The target is a DNA replication protein, or possibly one domain of it.

Target sequence: MFSKKITDSDKFLDLPLSTQALYFHLNMHADDDGFVDSTKTIKRMIGASDGDLRILMEQAFILPFESGVIVIKDWRVHNYIPKDRYQKTIYTTEFNRLVLEENKSYTKCIQHGYAD

Starting binder sequence: GDDDEELEEEIEKEIEWLERQEKTFDRMFKQLRKNSKKQSKKSKNPKEIRQFARIMKVSKKYLKKLKRKFKRLRKRKKRELKRLKKKKKKKKG

Backbone model:
Amino acid sequence: MFSKKITDSDKFLDLPLSTQALYFHLNMHADDDGFVDSTKTIKRMIGASDGDLRILMEQAFILPFESGVIVIKDWRVHNYIPKDRYQKTIYTTEFNRLVLEENKSYTKCIQHGYAD
Amino acid sequence: GDDDEELEEEIEKEIEWLERQEKTFDRMFKQLRKNSKKQSKKSKNPKEIRQFARIMKVSKKYLKKLKRKFKRLRKRKKRELKRLKKKKKKKKG
């Protein structure tokens, strides 16, 4: 869900309230792999701005994709989902571009590094 | 048998996960509330203060909705667990 390691950090706590609220609402709407496809709807629901989304991207709390889908970078740090409940994301193209680092954060795979 | 014990363990794990989600929702709201109070004290802009109030109102409403959903799921899983334990006691020759 929400790891205290991330949400108790100065990096997160220093964000504007609207940015913090947007992050929590994105997490609450994410699928079991951390993907969200309804970012504009969620933003409007809480009265957040495109600036709040930009802050989350710049501070690397979320990773955007060209399709308009985003993923929560630290999803695997936050969430352990029981195997019988787990449902794989439908965003398999985006999911296949992710690698999981040692700290359980997602990163996007670098395309030219793929050629080796 | 052993299959029944594995199923009971999986249901118990699901109940625990649901309880952790509810606690996390409460922690998130308390954190937002704390930050809202801090930023409201620093702000001299009434428009910003109204925005903070709106954010907190919407977040509280949505959190209440999610907690109801998770409470219903947890109760359903608890009833399922109770039925498995009762079935286990009714095994007779």
């Amino acid at each position: 869900m929400f790891s205290k390691k991330i949400t108790d950090s100065d990096k997160f706590l220093d964000l504007p309230l609207s940015t913090q609220a947007l992050y929590f609402h994105l997490n609450m709407h994410a699928d079991d792999d951390g993907f969200v496809d309804s970012t504009k709807t969620i933003k409007r629901m809480i009265g957040a701005s495109d600036g709040d989304l930009r802050i989350l991207m710049e501070q690397a709390f979320i990773l955007p994709f060209e399709s308009g889908v985003i993923v929560i970078k630290d999803w695997r740090v936050h969430n352990y989902i029981p195997k019988d409940r787990y449902q794989k994301t439908i965003y398999t193209t985006e999911f296949n571009r992710l690698v999981l680092e040692e700290n359980k954060s997602y990163t996007k795979c670098i395309q030219h590094g793929y050629a080796d | 048998g052993d299959d029944d014990e594995e199923l009971e363990e999986e249901i118990e794990k699901e109940i625990e996960w649901l309880e952790r989600q509810e606690k996390t929702f409460d922690r998130m709201f308390k954190q937002l509330r704390k930050n809202s109070k801090k930023q409201s004290k620093k702000s001299k802009n009434p428009k910003e203060i109204r925005q903070f109030a709106r954010i907190m109102k919407v977040s509280k409403k949505y959190l209440k909705k999610l907690k109801r959903k998770f409470k219903r799921l947890r109760k359903r899983k608890k009833r399922e667990l109770k039925r498995l334990k009762k079935k286990k006691k009714k095994k007779k020759g």

All structures here are computed, and whether a mutation strengthens or weakens binding is a prediction that no experiment has checked.

Trial 1 combines N35P in the binder's first helix with L66V in its second, and predicted affinity falls sharply. In the starting binder, N35 hydrogen-bonds to target Q20 and L66 rests on target M28. The mutant cannot be placed reliably on the target. Proline disrupts helices and cannot donate a hydrogen bond, while valine shortens the reach toward the methionine, so either could be responsible.

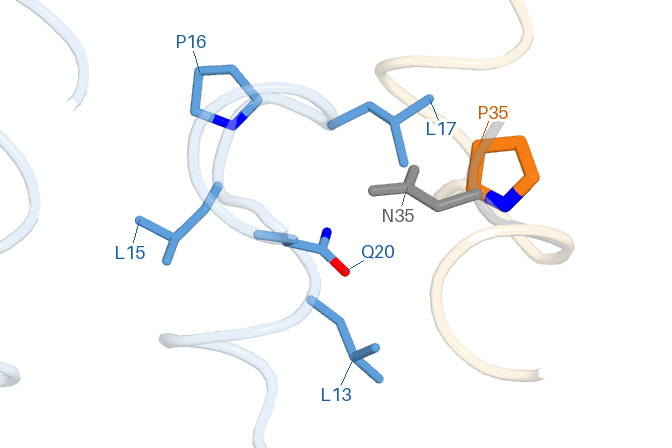
N35P beside target L17 and Q20, with the old side chain in gray, the new one in orange and target residues in blue. Throughout, dashed lines are the polar contacts of just the one model drawn; the description keeps to bonds found in a majority of the models.

Trial 2 makes L73F alone, in the second helix, and the predicted effect is strongly negative. The leucine only grazes target R85, yet with phenylalanine the binding arrangement becomes uncertain. So faint a contact does not explain the loss, though the ring may fit poorly within the binder itself.

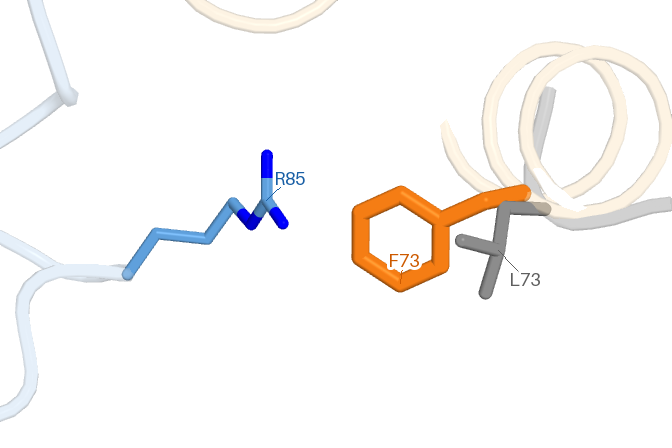
L73F with target R85.

Trial 3 pairs E14D with S36L, both in the first helix, and greatly underperforms in silico. Binder E14 lies against target P82, and S36 just brushes target L17. No dependable complex emerges for the mutant. Aspartate is shorter and less suited to helices than glutamate, and leucine needs much more room than serine, but their effects cannot be separated.

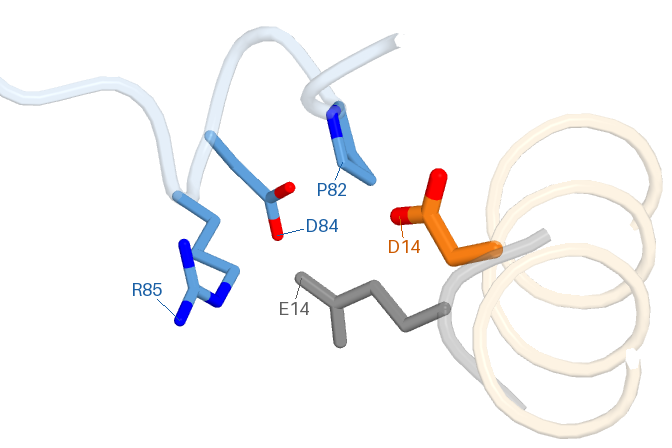
E14D with target P82, D84 and R85.

In trial 4, Q39S, in the first helix, is expected to hurt. The glutamine touches target L17 lightly, whereas serine keeps no lasting contact. Binder Q21 also leaves target M1, and binder L32 leaves target F24. A long side chain here may help seat the whole helix. The starting sequence remains the working design.

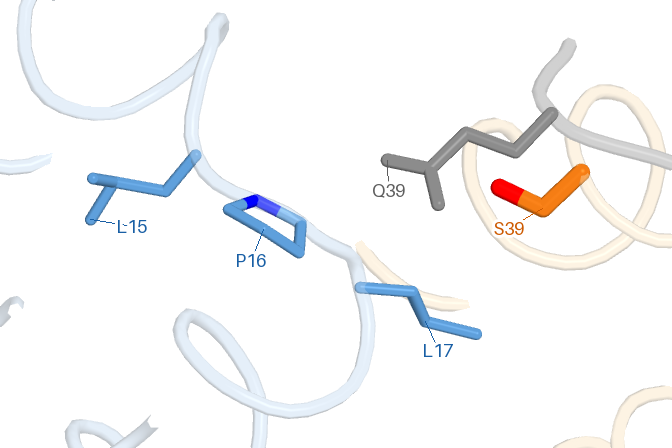
Q39S with target L15, P16 and L17.

With S36V and I55V, trial 5 comes out far behind in the prediction. Binder S36 is at the fringe of target L17, and I55, in the second helix, sits against target S18. The mutant's placement is too uncertain to read contacts from. Added branching at 36 and lost bulk at 55 are both possible causes.

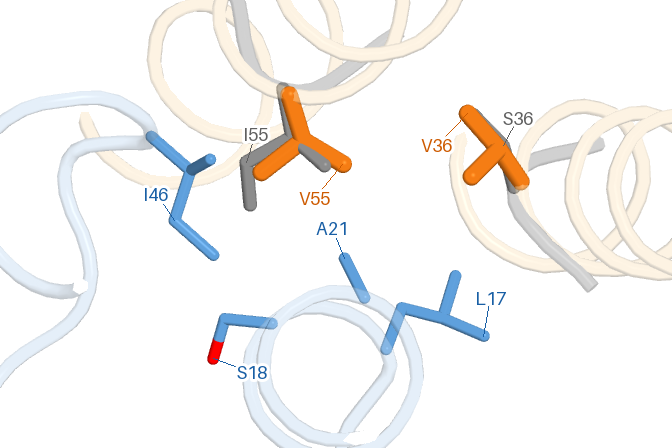
S36V and I55V with target L17, S18, A21 and I46.

Trial 6 introduces F52N in the second helix, and predicted affinity rises. Both side chains contact target L17, so the small polar amide keeps the ring's partner. Elsewhere, binder F29 meets target F24 as L32 leaves it, and binder E10 settles against target D84. Binder T24 and R27 lose their links to target F2. Removing the ring may let the helices seat differently. F52N enters the working design.

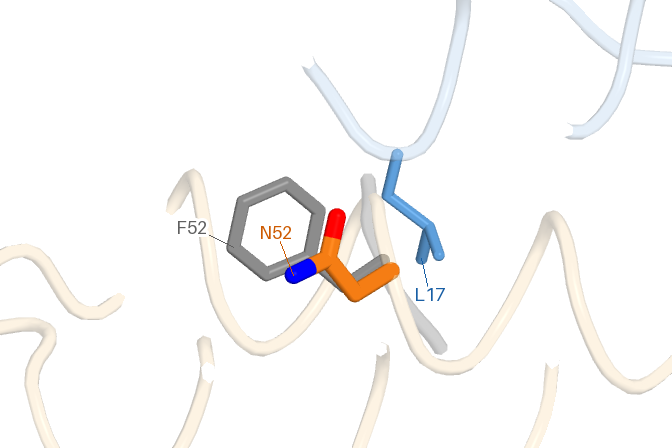
F52N with target L17.

Trial 7 tries Q31N in the first helix together with the reversal N52F, and underperforms the working design in silico. Binder Q31 hydrogen-bonds to target T7 and D8 and lies against T7 and L13. The shorter asparagine keeps only the bond to D8. F52 still touches target L17, while binder T24 regains target F2 and E10 leaves target D84, undoing part of the earlier shift. Both mutations may contribute.

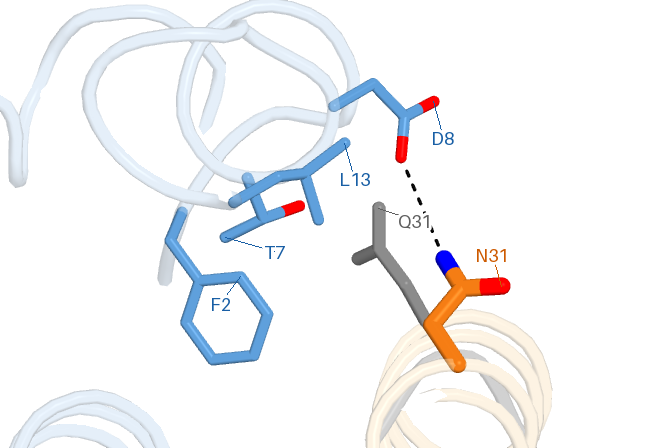
Q31N with target T7, D8 and L13.

Trial 8 makes K13E in the first helix and Y62A in the second, and the predicted effect is positive. Binder E13 rests on target P82, which the lysine hardly reached. Y62 contacts target H25, M28 and H29, with a hydrogen bond to H29, whereas alanine retains only M28. Fewer contacts need not mean a poorer design: the tyrosine may crowd this spot, or glutamate may be more welcome than lysine near target R85. Both mutations are carried forward, with the credit unresolved.

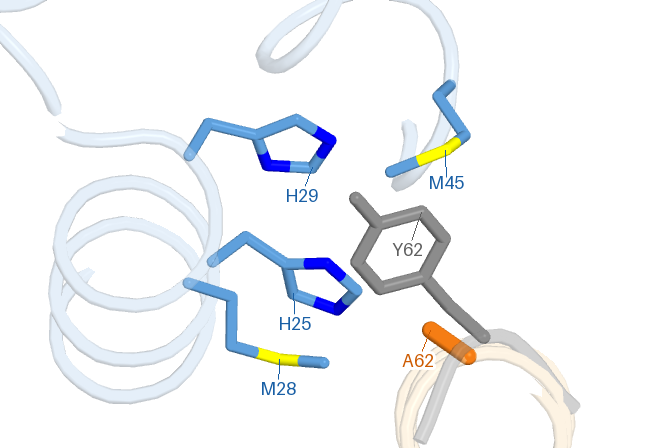
Y62A with target H25, M28 and H29.

In trial 9, Q21Y, in the first helix, leaves predicted affinity about level. The glutamine skims target M1 and N79, while tyrosine reaches target W75. Meanwhile binder Q39 loses its hold on target L17, including a backbone hydrogen bond. The gain and loss may cancel, and the mutation is not kept.

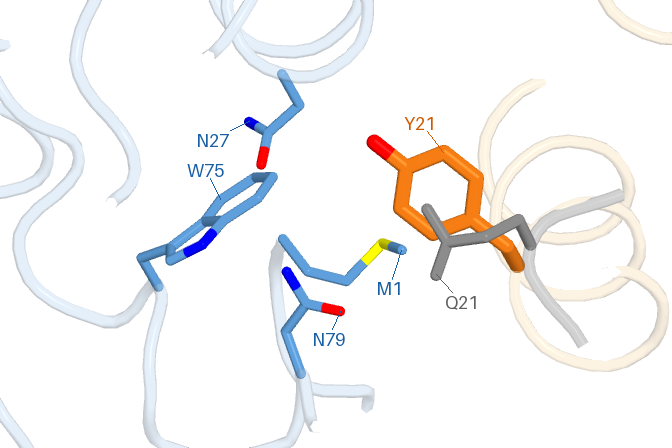
Q21Y with target M1, W75 and N79.

Trial 10 combines F25V in the first helix with S59T in the second, and comes out behind in the prediction. Binder F25 nestles among target F2, F24, N27 and M28, a largely nonpolar patch where valine makes no stable contact. T59 preserves the serine's hydrogen bond to target H25 but loses its contact with F24. Binder L32 also slips off target Q20 and A21. New hydrogen bonds to the target's N-terminal backbone evidently do not make up for the lost packing.

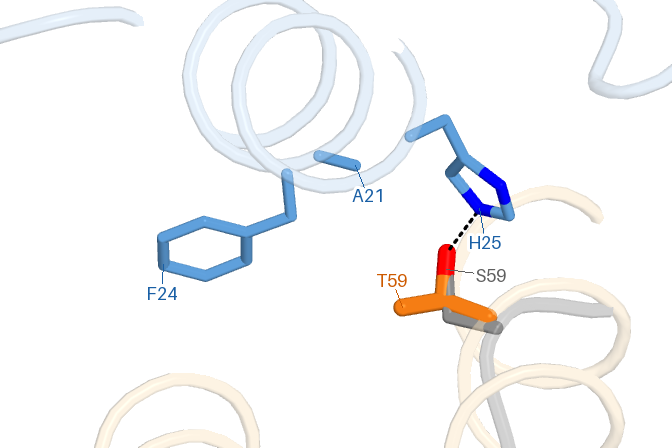
S59T with target A21, F24 and H25.

Trial 11, Q21A with S36T in the first helix, is expected to hurt considerably. Binder A21 lies against target M1, and T36 contacts target L17 as the serine does. Binder R54 and I55 gain contacts, but Q39 loses its hydrogen bond to the backbone of target L17. Trial 9 loses that bond at no net cost, so the contacts do not fully explain this drop.

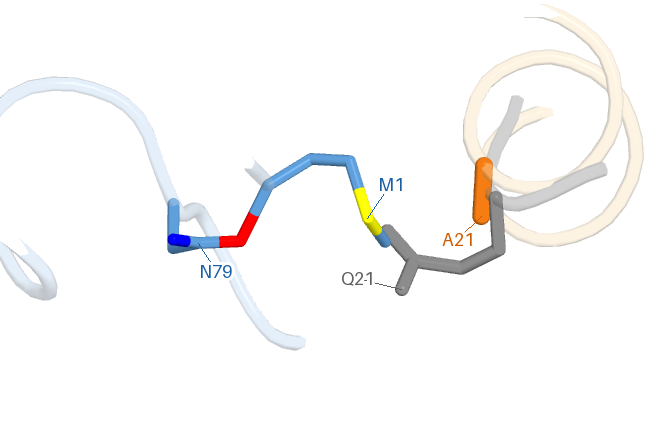
Q21A with target M1 and N79.

For trial 12, with E10K in the first helix and I55T in the second, predicted affinity falls. Binder E10 sits against target D84 despite their like charges. Lysine might seem a better partner, but it forms no persistent contact. The smaller, more polar T55 touches target L17 instead of S18. Binder F25 loses target F2, and Q39 again loses its bond to target L17. A charge reversal is unlikely to pay unless the new side chain engages.

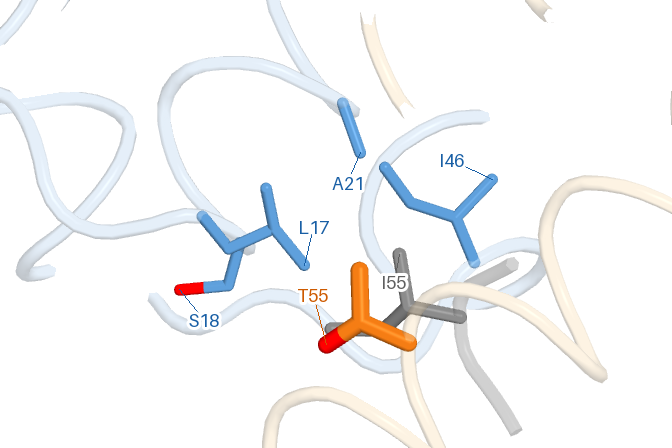
I55T with target L17, S18 and A21.

Trial 13 joins L32V and S36L in the first helix, with a strongly negative predicted effect. Binder L32 fits against target L17, Q20 and A21, whereas valine only skims A21. L36 still meets target L17, but binder Q31, N35 and Q39 lose links to target L13, Q20 and L17, respectively. This stretch of helix appears to loosen, despite gains at binder W17 and Q21.

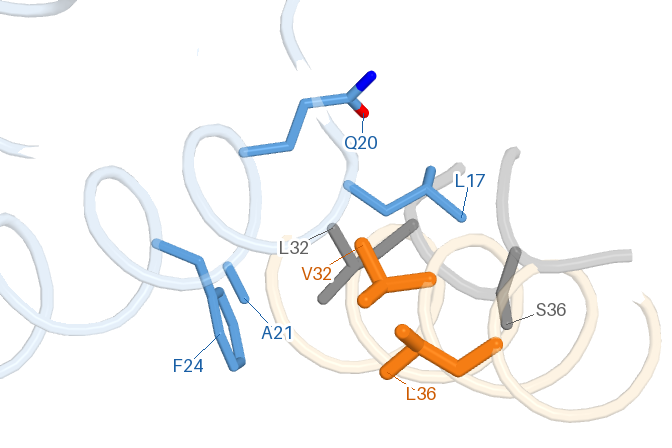
L32V and S36L with target L17, Q20 and A21.

Trial 14 pairs L32V with Q31S and also greatly underperforms in silico. Binder Q31's contact with target L13 dwindles to a light touch, and V32 scarcely reaches target L17 and Q20. Binder Q39's bond to target L17 disappears too. Both valine variants lose packing, which suggests that leucine's length matters, although neither isolates it.

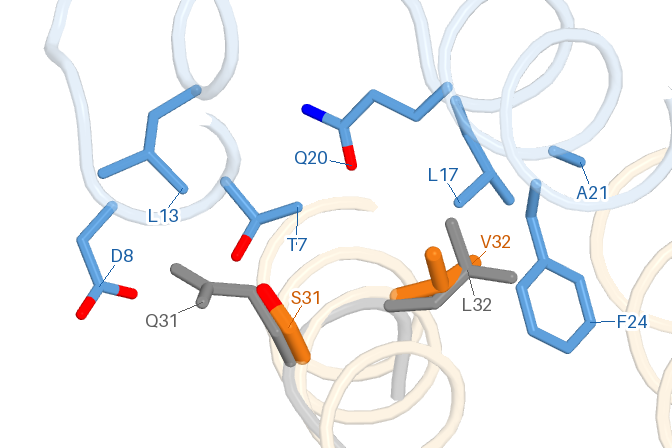
Q31S and L32V with target L13, L17, Q20 and A21.

With W17Y and L32F in the first helix, trial 15 comes out far behind in the prediction. Binder Y17 keeps the tryptophan's contacts with target I81, P82 and R85, but touches Y80 without the hydrogen bond that the indole donates to its backbone. F32 has the same neighbors as leucine. The missing bond or an awkward fit of the ring at 32 could be the cause.

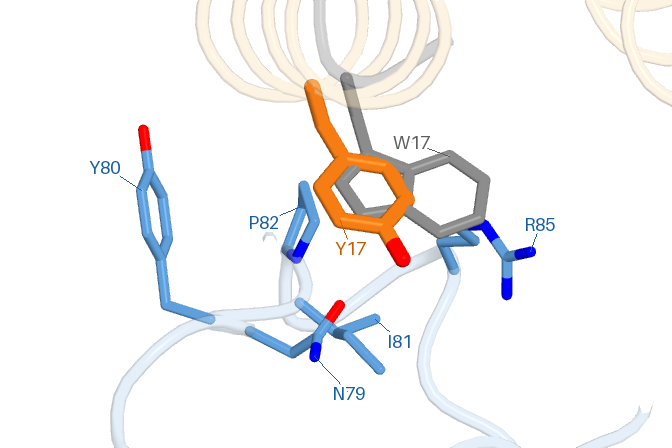
W17Y with target Y80, I81, P82 and R85.

Trial 16 makes E14K and Q39M in the first helix, and predicted affinity drops steeply. Binder E14 lies against target R85. Lysine contacts both P82 and R85, placing a positive charge beside the arginine. Binder Q39 hydrogen-bonds to the backbone of target L15 and L17, while methionine merely rests against P16 and L17. It matches glutamine's reach but lacks the amide. Repulsion and lost hydrogen bonds are both plausible costs.

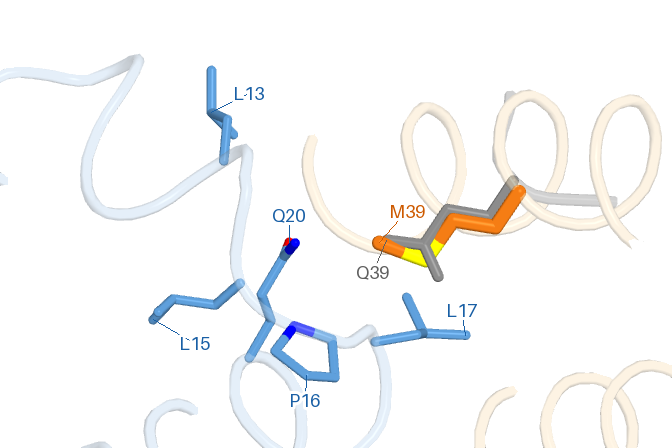
Q39M with target L15, P16 and L17.

Trial 17, N35S in the first helix with L66F in the second, outperforms the working design in silico. Binder S35 keeps the hydrogen bond to target Q20, F66 keeps the contact with target M28, and binder I55 now reaches target L17 as well. Unlike the substitutions in trial 1, these preserve a polar group at 35 and a large nonpolar one at 66. Aromatic rings often sit well against methionine, but neither mutation is tested alone. Both join the working design.

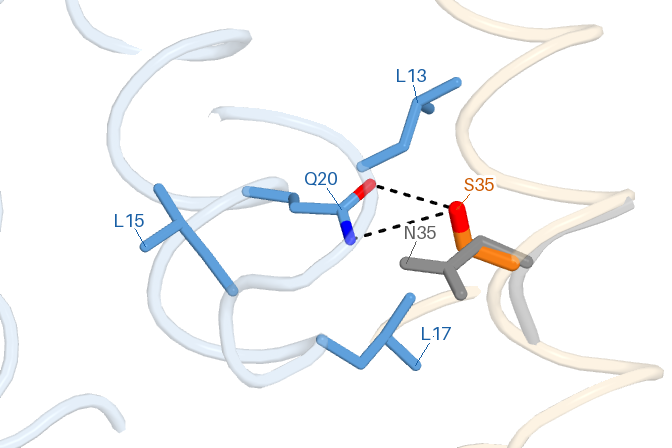
N35S with target L17 and Q20.

In trial 18, E14N, in the first helix, makes essentially no difference to predicted affinity. The asparagine trades contact with target R85 for a hydrogen bond to target D84, and binder K77 gains a salt bridge to D84. These exposed polar interactions may be worth about as much as the one they replace. The mutation is not kept.

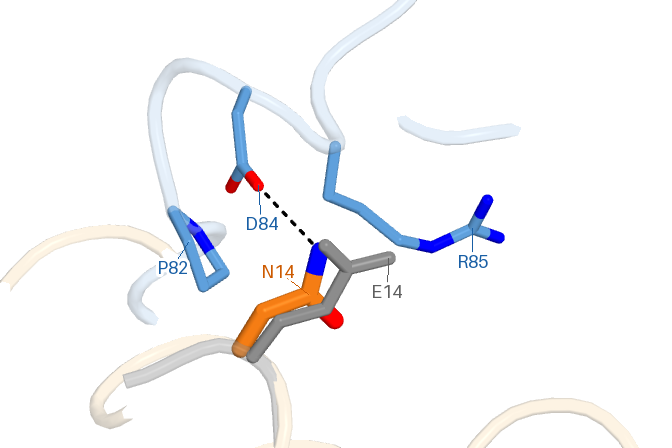
E14N with target D84 and R85.

The best design is therefore the one from trial 17, carrying K13E, N35S, F52N, Y62A and L66F. It comes out far ahead of the starting binder in the prediction, and its interface is modelled with confidence.

Final binder sequence: GDDDEELEEEIEEEIEWLERQEKTFDRMFKQLRKSSKKQSKKSKNPKEIRQNARIMKVSKKALKKFKRKFKRLRKRKKRELKRLKKKKKKKKG

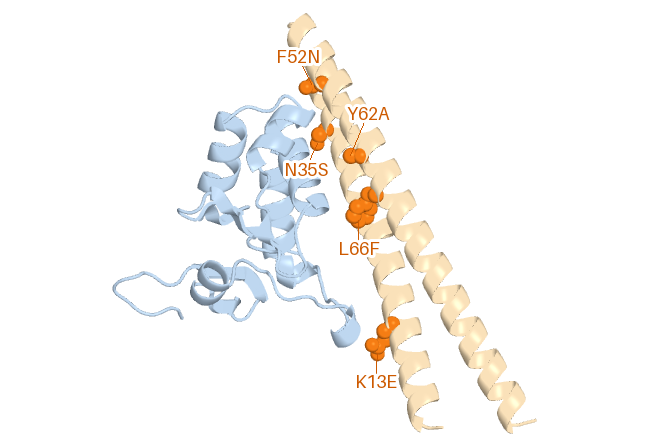
The final complex, with the target in pale blue, the binder in pale orange and the side chains that differ from the start as orange spheres.

For this target, the predictions favor nonpolar cover over its F24 and M28, supplied by binder F25, M28, F29, L63 and F66, with a small alanine at 62. Around target L17, Q20 and A21, they favor leucine at binder position 32, serine at 36, isoleucine at 55 and asparagine over phenylalanine at 52. Polar groups secure the edges: binder Q39 bonds to the backbone of target L15 and L17, S35 to target Q20, S59 to target H25 and Q51 to the backbone of target G47. Binder Q31 supplies the length to reach target L13. Farther along, binder W17 covers target I81, P82 and R85, with glutamate or asparagine tolerated at 14.

The predictions disfavor shortening Q39 and placing phenylalanine at 73, each tested alone. On the weaker evidence of paired mutations, they also discourage enlarging S36, resizing L32, trimming W17, F25, Q31 or I55, putting lysine at 10 or 14, and inserting proline at 35.